# Fitting an antibody Fv to a PadR family regulator

A tyrosine on one of the target's helices is the landmark of this site. Around it lie a largely nonpolar helical surface and a stretch of strand rich in glutamate and arginine. The target is a PadR family transcriptional regulator from Deinococcus, and the binder is an antibody Fv.

Target sequence: MPVLGAQFHILFSLLDGEKHGYAIMKAVQEDTRGRLKLGPATLYTNLKKMLAQGLIAETEKEEQSERRRYYQLSDQGRTLVEDELQQLEATLNLARQRRITGA

Starting Fv: VH: EVQLQQSGVELVRAGSSVKMSCKASGYTSTDYLMNWVKQRPGQGLEWIGYNIPGIDQIAYNEKFKGKTTLTVDKSSSTAYMQLRSLTSEDSAVYFCARSGLGVGRFAAHYWGQGTTLTVSS VL: DIQMTQIPSSLSASLGDRVSISCRASQDVNNFLNWYQQKPDGTIKLLIYFADKLASGVPSRFSGSGSGTDYSLTISNLEQEDIATYFCQQFNSNPWTFGGGTKLEIK

The two are predicted to dock like this:
Amino acid sequence: MPVLGAQFHILFSLLDGEKHGYAIMKAVQEDTRGRLKLGPATLYTNLKKMLAQGLIAETEKEEQSERRRYYQLSDQGRTLVEDELQQLEATLNLARQRRITGA
Amino acid sequence: EVQLQQSGVELVRAGSSVKMSCKASGYTSTDYLMNWVKQRPGQGLEWIGYNIPGIDQIAYNEKFKGKTTLTVDKSSSTAYMQLRSLTSEDSAVYFCARSGLGVGRFAAHYWGQGTTLTVSS
Amino acid sequence: DIQMTQIPSSLSASLGDRVSISCRASQDVNNFLNWYQQKPDGTIKLLIYFADKLASGVPSRFSGSGSGTDYSLTISNLEQEDIATYFCQQFNSNPWTFGGGTKLEIK
């Protein structure tokens, strides 16, 4: 089970562009190497929360006579993910230093 | 427009297994969620599970997890459900039902005609 | 498991009537709720998704409402073709569950 939860992985999956819900589920599963498999309700619960928090935005597009919802990072959402990635990098560097100095 | 064609009536003996099919036609999108649903005579509908072929995600109702196996052949757009260790309680009409493009807000927009399974002793 | 209770289990109404079918969940289902129609010949179609969204091709005399644990399907101006059994279905939690159904007849 990954320590980072669904919100992080959904936001991370949107760094390279907008995605509809199915594409988000696919990206999260691939990015976590299958360790996190989002179901439909879990996906929508997290999307609704992040929409309310202003971290993502949605649009609708007509495709093949159906309307599809796409999600993309807001500026705030992008900053949040990028700040978290910087923190993870700093933590990883500390872990490497502690292993070297602890040996 | 998606149409789902299910395999025909099955009459099988208790203790055996059966594998039924659900073939999609009309368009070739691989972004879908395929449900399987059981309906016994005089009873309501019971969700068995779903398969999302494009990401190899399968979810089962725990009640059916030892009883069923859901698979898909992407090249023929055909979903399969295998039922094992059959008993009279498995006699029912079984439906496949799928979402529209993408997850489609998780609703089953397209339904097959149903496959009737009769399990004899 | 989330139990879905439909009331009434059957009802009889006249052409042109307005009827409502209740669906109560044992827990909050967060509008992750669909309504399906099963015709007498056994065919099933989606009417309403996400509690209140009308599916493509469904007449506007069908509407859905509710939130939390309490949901309803309303059919206005009943027509002969509305003879069917109606099911609600939640997809908030695995296992996804259906209500027991409401059989509608036109007298």

All structures and all shifts in binding described here are computed predictions, and none has been checked by experiment. Numbering runs sequentially along each chain. Binder residues are always marked heavy or light, and the rest belong to the target.

Initially, heavy Asp31, heavy Ile52 and heavy Val103 meet the landmark, Tyr22. Heavy Phe106 and light Phe32 share the patch formed by Pro40, Ala41 and Tyr44, while heavy Leu101 lies along Glu63, Gln64, Glu66 and Arg68. Each step edits the best design so far, called the template.

## The light chain at Ala41 and Tyr44

Step 1 is light F32I, and the predicted effect is positive. The isoleucine rests against Ala41 and Tyr44, just as the ring does. Elsewhere, heavy Phe106 gains Tyr22, Met25 and Leu43, while heavy Val103 leaves Tyr22 and heavy Leu101 leaves Gln64. The smaller side chain may help by letting CDR-H3 settle differently. The edit enters the template.

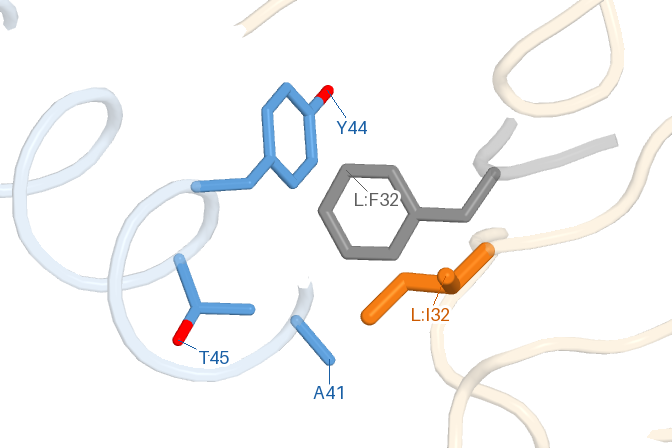
Light F32I beside target Ala41, Tyr44 and Thr45, with the old side chain in gray, the new one in orange and target residues in blue. The close-ups each come from a single predicted structure, whose polar contacts are dashed; the text counts only contacts that most of the models share.

Step 2 makes light F91W, with a strongly negative predicted effect. The phenylalanine only grazes Ala41, and the tryptophan variant cannot be placed reliably on the target, so there are no new contacts to explain the result. The template stands.

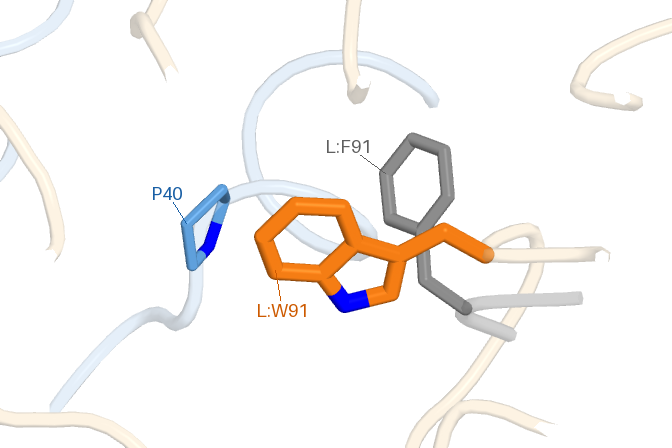
Light F91W near target Pro40.

Step 3 pairs light I32M with light F50M, and the predicted effect is negative. The methionines keep the existing contacts with Ala41 and Tyr44, and light Met32 adds Thr45. Heavy Asp31 gains a salt bridge to Arg68, but hydrogen bonds disappear from heavy Leu33 and heavy Ser99 to Tyr22, and from heavy Leu101 to Glu66. Those losses may outweigh the gains. Neither edit is kept.

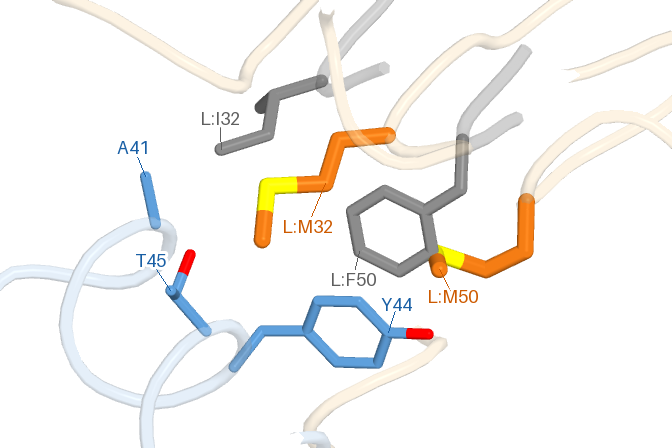
Light I32M and light F50M with target Ala41, Tyr44 and Thr45.

## CDR-H3 and its neighbours between helices and strand

For step 4, heavy F106L with light I32A, the predicted effect is strongly negative. In the template, heavy Phe106 covers Tyr22, Met25, Pro40 and Leu43, and light Ile32 covers Ala41 and Tyr44. The variant has no dependable bound arrangement. Shrinking both side chains may remove too much nonpolar surface, though neither edit can be blamed alone. Both are dropped.

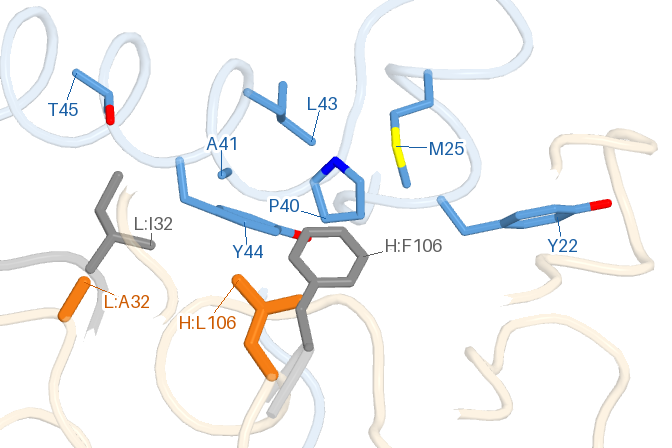
Heavy F106L and light I32A among target Tyr22, Met25, Pro40, Ala41, Leu43 and Tyr44.

Step 5 combines heavy V103D, light I32F and light F91W, and its predicted effect is positive. Heavy Val103 sits against Gly21, Leu43, Tyr44 and Leu47 in the template. The aspartate instead forms salt bridges with Arg67 and Arg69, which plausibly offset its closeness to the like-charged Glu60. The restored light Phe32 touches Ala41, Tyr44 and Thr45, and light Trp91 spreads over Pro40, Ala41 and Tyr44.

All three edits go forward and share the credit. The same tryptophan fares badly in step 2, so its value apparently depends on the residues around it.

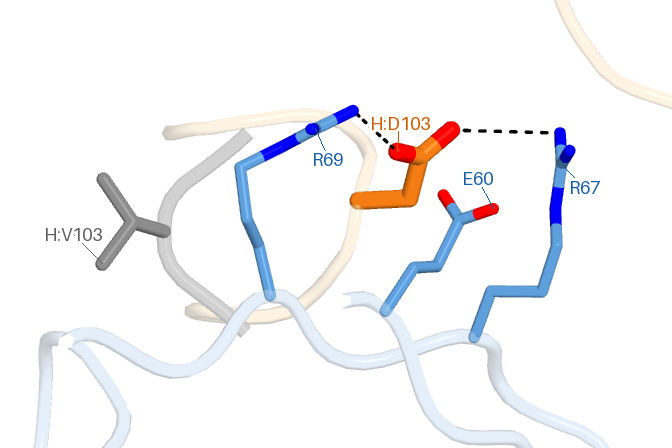
Heavy V103D with target Glu60, Arg67 and Arg69, the old binder laid onto the new pose.

In step 6, heavy G54F and heavy R105I have a positive predicted effect. Heavy position 54 trades a backbone hydrogen bond to Tyr22 for a ring lying against Tyr22 and Lys26. Heavy position 105 moves from Tyr44 and Arg69 to Tyr22, which it both touches and hydrogen-bonds through its backbone. Heavy Leu33 also engages Tyr22, although heavy Asp103 loses its packing and backbone bond with Arg67. Enclosing the tyrosine and removing a positive charge beside Arg69 are both reasonable explanations. The template takes both edits.

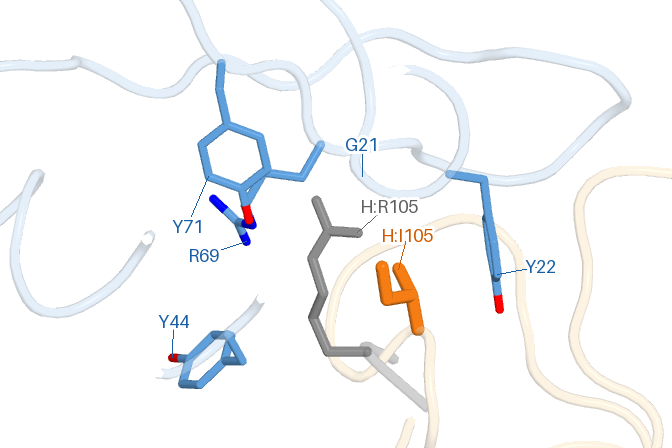
Heavy R105I amid target Gly21, Tyr22, Tyr44, Arg69 and Tyr71.

Step 7 brings heavy Q57T, heavy G100I and heavy I105V, for a strongly negative predicted effect. Heavy Thr57 hydrogen-bonds to Gln29 in place of the Leu38 backbone, and heavy Val105 loses the hold on Tyr22. Heavy Ile100 presses against Glu66, which the glycine hardly reaches, while heavy Leu101 loses its packing and hydrogen bond there. The added bulk may displace that neighbour. The template is unchanged.

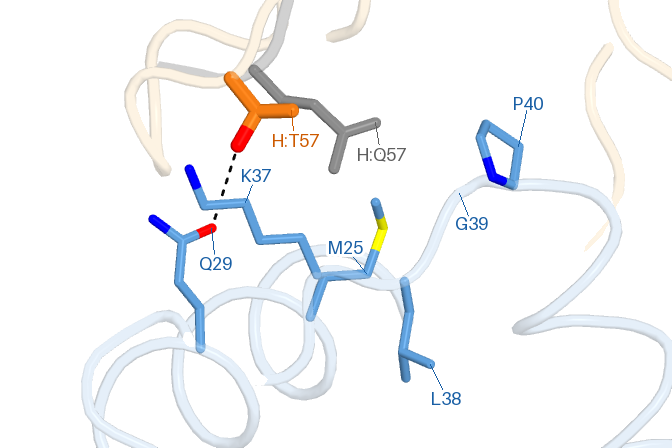
Heavy Q57T near target Met25, Gln29, Lys37 and Leu38.

## CDR-H1 at Gln64 and Glu66

Step 8 is heavy Y27R plus heavy S29N, and the predicted effect is positive. The tyrosine simply leans on Gln64, whereas the arginine hydrogen-bonds to its side chain and backbone and forms a salt bridge with Glu66. Heavy Ser29 only brushes Arg68, the asparagine finds no lasting partner, and heavy Tyr110 stops packing against Glu66. A long cationic donor suits this acidic edge, so the arginine is the likelier contributor, though it is not tested alone. Both edits are carried forward.

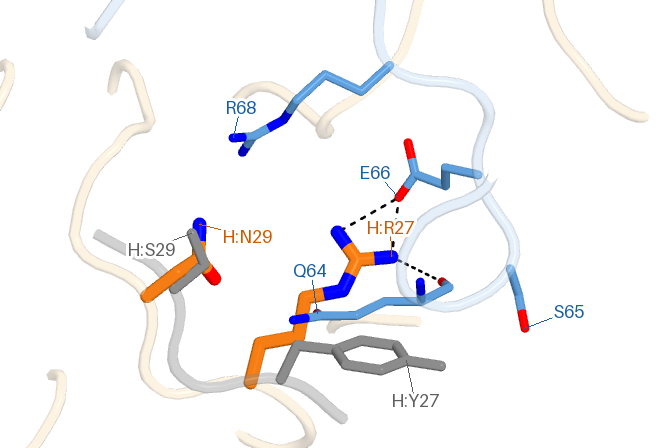
Heavy Y27R and heavy S29N alongside target Gln64, Ser65, Glu66 and Arg68.

## Along the CDR-H3 loop

With heavy F106G in step 9, the predicted effect is roughly neutral. The ring touches Tyr22, Met25, Pro40, Leu43 and Tyr44, while glycine merely skims Pro40. Heavy Ile105 may compensate, as it picks up Pro40 and switches its backbone hydrogen bond from Tyr22 to Tyr44. A side chain with extensive contacts can therefore be dispensable in the model. The template retains the phenylalanine.

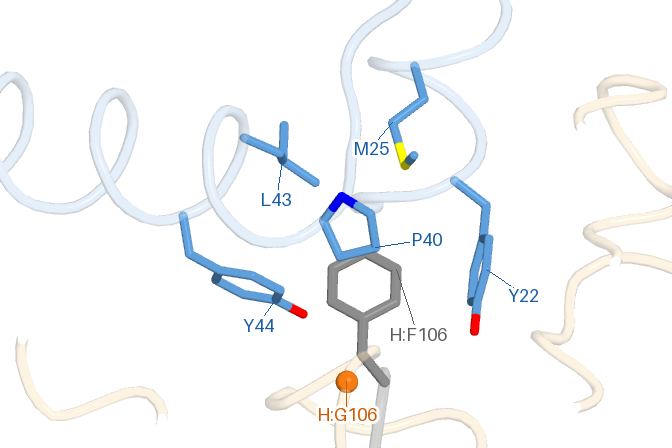
Heavy F106G facing target Tyr22, Met25, Pro40, Leu43 and Tyr44.

Heavy G102Y and heavy Y110K make up step 10, whose predicted effect is strongly negative. Both original residues hydrogen-bond to Glu66, the glycine through its backbone. Afterwards, heavy Tyr102 lies against Arg67, and heavy Lys110 has no stable contact despite a charge that complements glutamate. Glu66 also loses its salt bridge with heavy Arg27 and its hydrogen bond with heavy Leu101. The collapse of this network probably explains the result, and both edits are discarded.

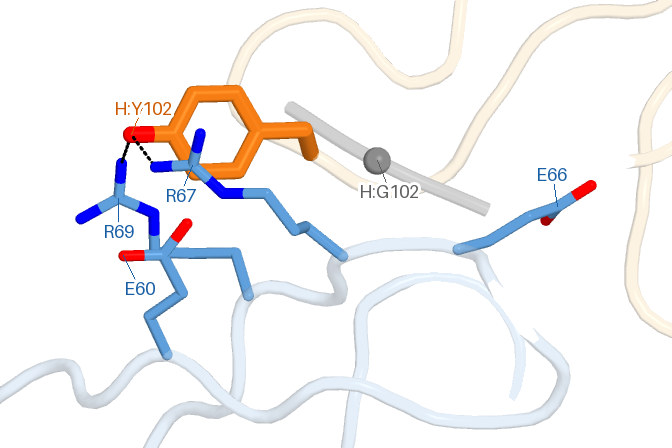
Heavy G102Y with target Glu60, Glu66, Arg67 and Arg69.

Step 11 introduces heavy R27F, heavy L101Y and heavy G102L. The predicted effect is negative. Heavy Phe27 cannot reproduce the arginine's polar bonds and disengages. Heavy Tyr101 keeps only packing against Glu66 from the leucine's broad footprint, and heavy Leu102 exchanges a backbone bond to Glu66 for contact with Arg67. Heavy Ile105 also leaves Tyr22. Added bulk seems a poor substitute for these bonds, and the template stays as it is.

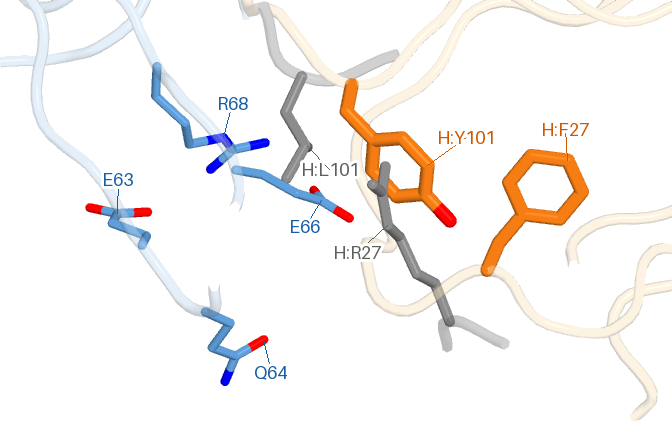
Heavy L101Y and heavy R27F by target Glu63, Gln64, Glu66 and Arg68.

## Around Tyr22 and Pro40

For heavy Q57Y with heavy I105Q, step 12, the predicted effect is negative. Heavy Tyr57 rests on Lys37 and gives up the hydrogen bond to the Leu38 backbone. Heavy Gln105 preserves the interactions with Tyr22 but lacks the isoleucine's contact with Gly21 and Tyr44. Either loss could be responsible, and neither edit is adopted.

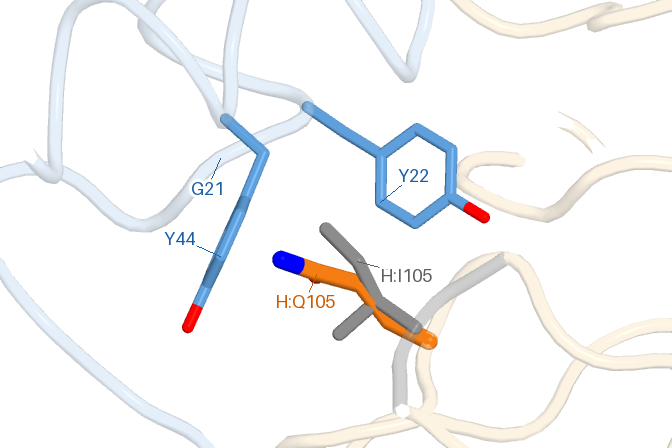
Heavy I105Q next to target Gly21, Tyr22 and Tyr44.

Step 13, heavy D31V, has a negative predicted effect. Valine still touches Tyr22, but it cannot supply the aspartate's hydrogen bond to His20 or salt bridge to Arg68. Heavy Arg27 loses its hydrogen bonds to Gln64 as well. As a single edit, this is fairly direct evidence that the carboxylate matters, perhaps partly by positioning CDR-H1. The aspartate stays.

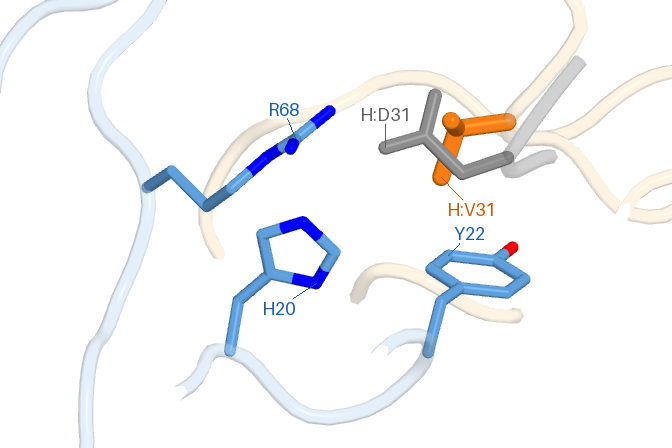
Heavy D31V with target His20, Tyr22 and Arg68.

Step 14 applies heavy Y32W, heavy L101W and light W96I, and the predicted effect is strongly negative. Heavy position 32 remains at the fringe of Tyr22. Heavy Trp101 lies against Tyr22 and Arg68, abandoning Glu63, Gln64 and Glu66, while light Ile96 loses Pro40. A new salt bridge from heavy Arg98 to Glu66 apparently cannot make up the difference. None of the edits is kept.

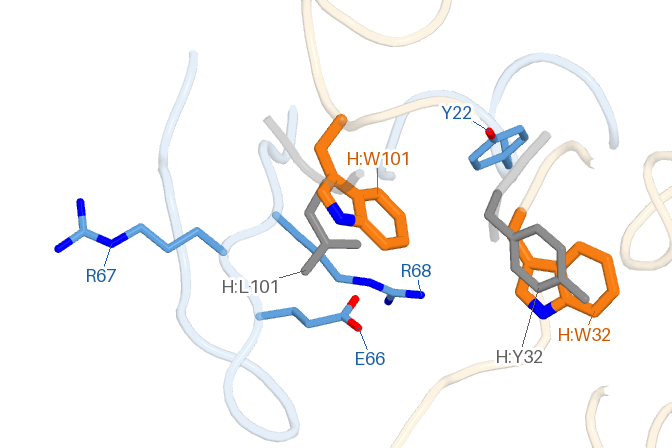
Heavy L101W and heavy Y32W with target Tyr22, Glu66, Arg67 and Arg68, the old binder laid onto the new pose.

In step 15, heavy F54H and light W91K give a strongly negative predicted effect. The histidine keeps the phenylalanine's partners, Tyr22 and Lys26. The lysine scarcely reaches Ala41, where tryptophan covers Pro40, Ala41 and Tyr44, and heavy Arg27 and heavy Leu101 lose interactions with Gln64. Replacing a broad ring with a charge on this nonpolar patch is the likelier cause, though the histidine may contribute. The template remains in place.

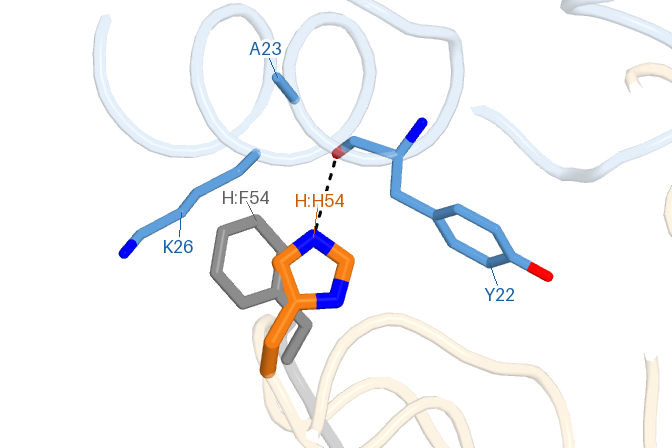
Heavy F54H beside target Tyr22, Ala23 and Lys26.

## The whole interface

The best design is the template from step 8. It carries heavy Y27R, S29N, G54F, V103D and R105I, together with light F91W. Its predicted binding is far better than that of the starting Fv, and its interface is modelled with confidence.

Final Fv: VH: EVQLQQSGVELVRAGSSVKMSCKASGRTNTDYLMNWVKQRPGQGLEWIGYNIPFIDQIAYNEKFKGKTTLTVDKSSSTAYMQLRSLTSEDSAVYFCARSGLGDGIFAAHYWGQGTTLTVSS VL: DIQMTQIPSSLSASLGDRVSISCRASQDVNNFLNWYQQKPDGTIKLLIYFADKLASGVPSRFSGSGSGTDYSLTISNLEQEDIATYFCQQWNSNPWTFGGGTKLEIK

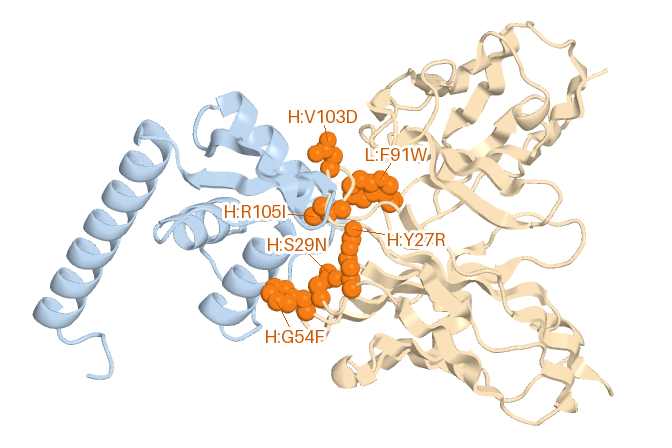
The final complex, with the target in pale blue, the binder in pale orange and the side chains that differ from the start as orange spheres.

On the helices, the predictions favor nonpolar cover. Heavy Leu33, heavy Ile52, heavy Phe54 and heavy Ile105 enclose Tyr22, with heavy Ile55 on Met25 and Lys26 and heavy Gln57 bonding to the Leu38 backbone. Aromatics at light positions 32, 50, 91 and 96 cover Pro40, Ala41 and Tyr44. Context matters here: isoleucine also serves at light 32, light Trp91 is favored only alongside other edits, and heavy Phe106 can lose its ring in the final design with little predicted change.

On the charged side, the predictions favor matched polar partners: heavy Arg27 for Gln64 and Glu66, heavy Asp31 for His20 and Arg68, and heavy Asp103 for Arg69. They also favor keeping heavy Leu101, heavy Gly102 and heavy Tyr110 hydrogen-bonded to Glu66.

They disfavor losing the carboxylate at heavy 31. On the less direct evidence of combined edits, they also disfavor extra bulk at heavy 100 to 102, replacing heavy Gln57, shrinking heavy 106 and light 32 together, and putting a charge at light 91.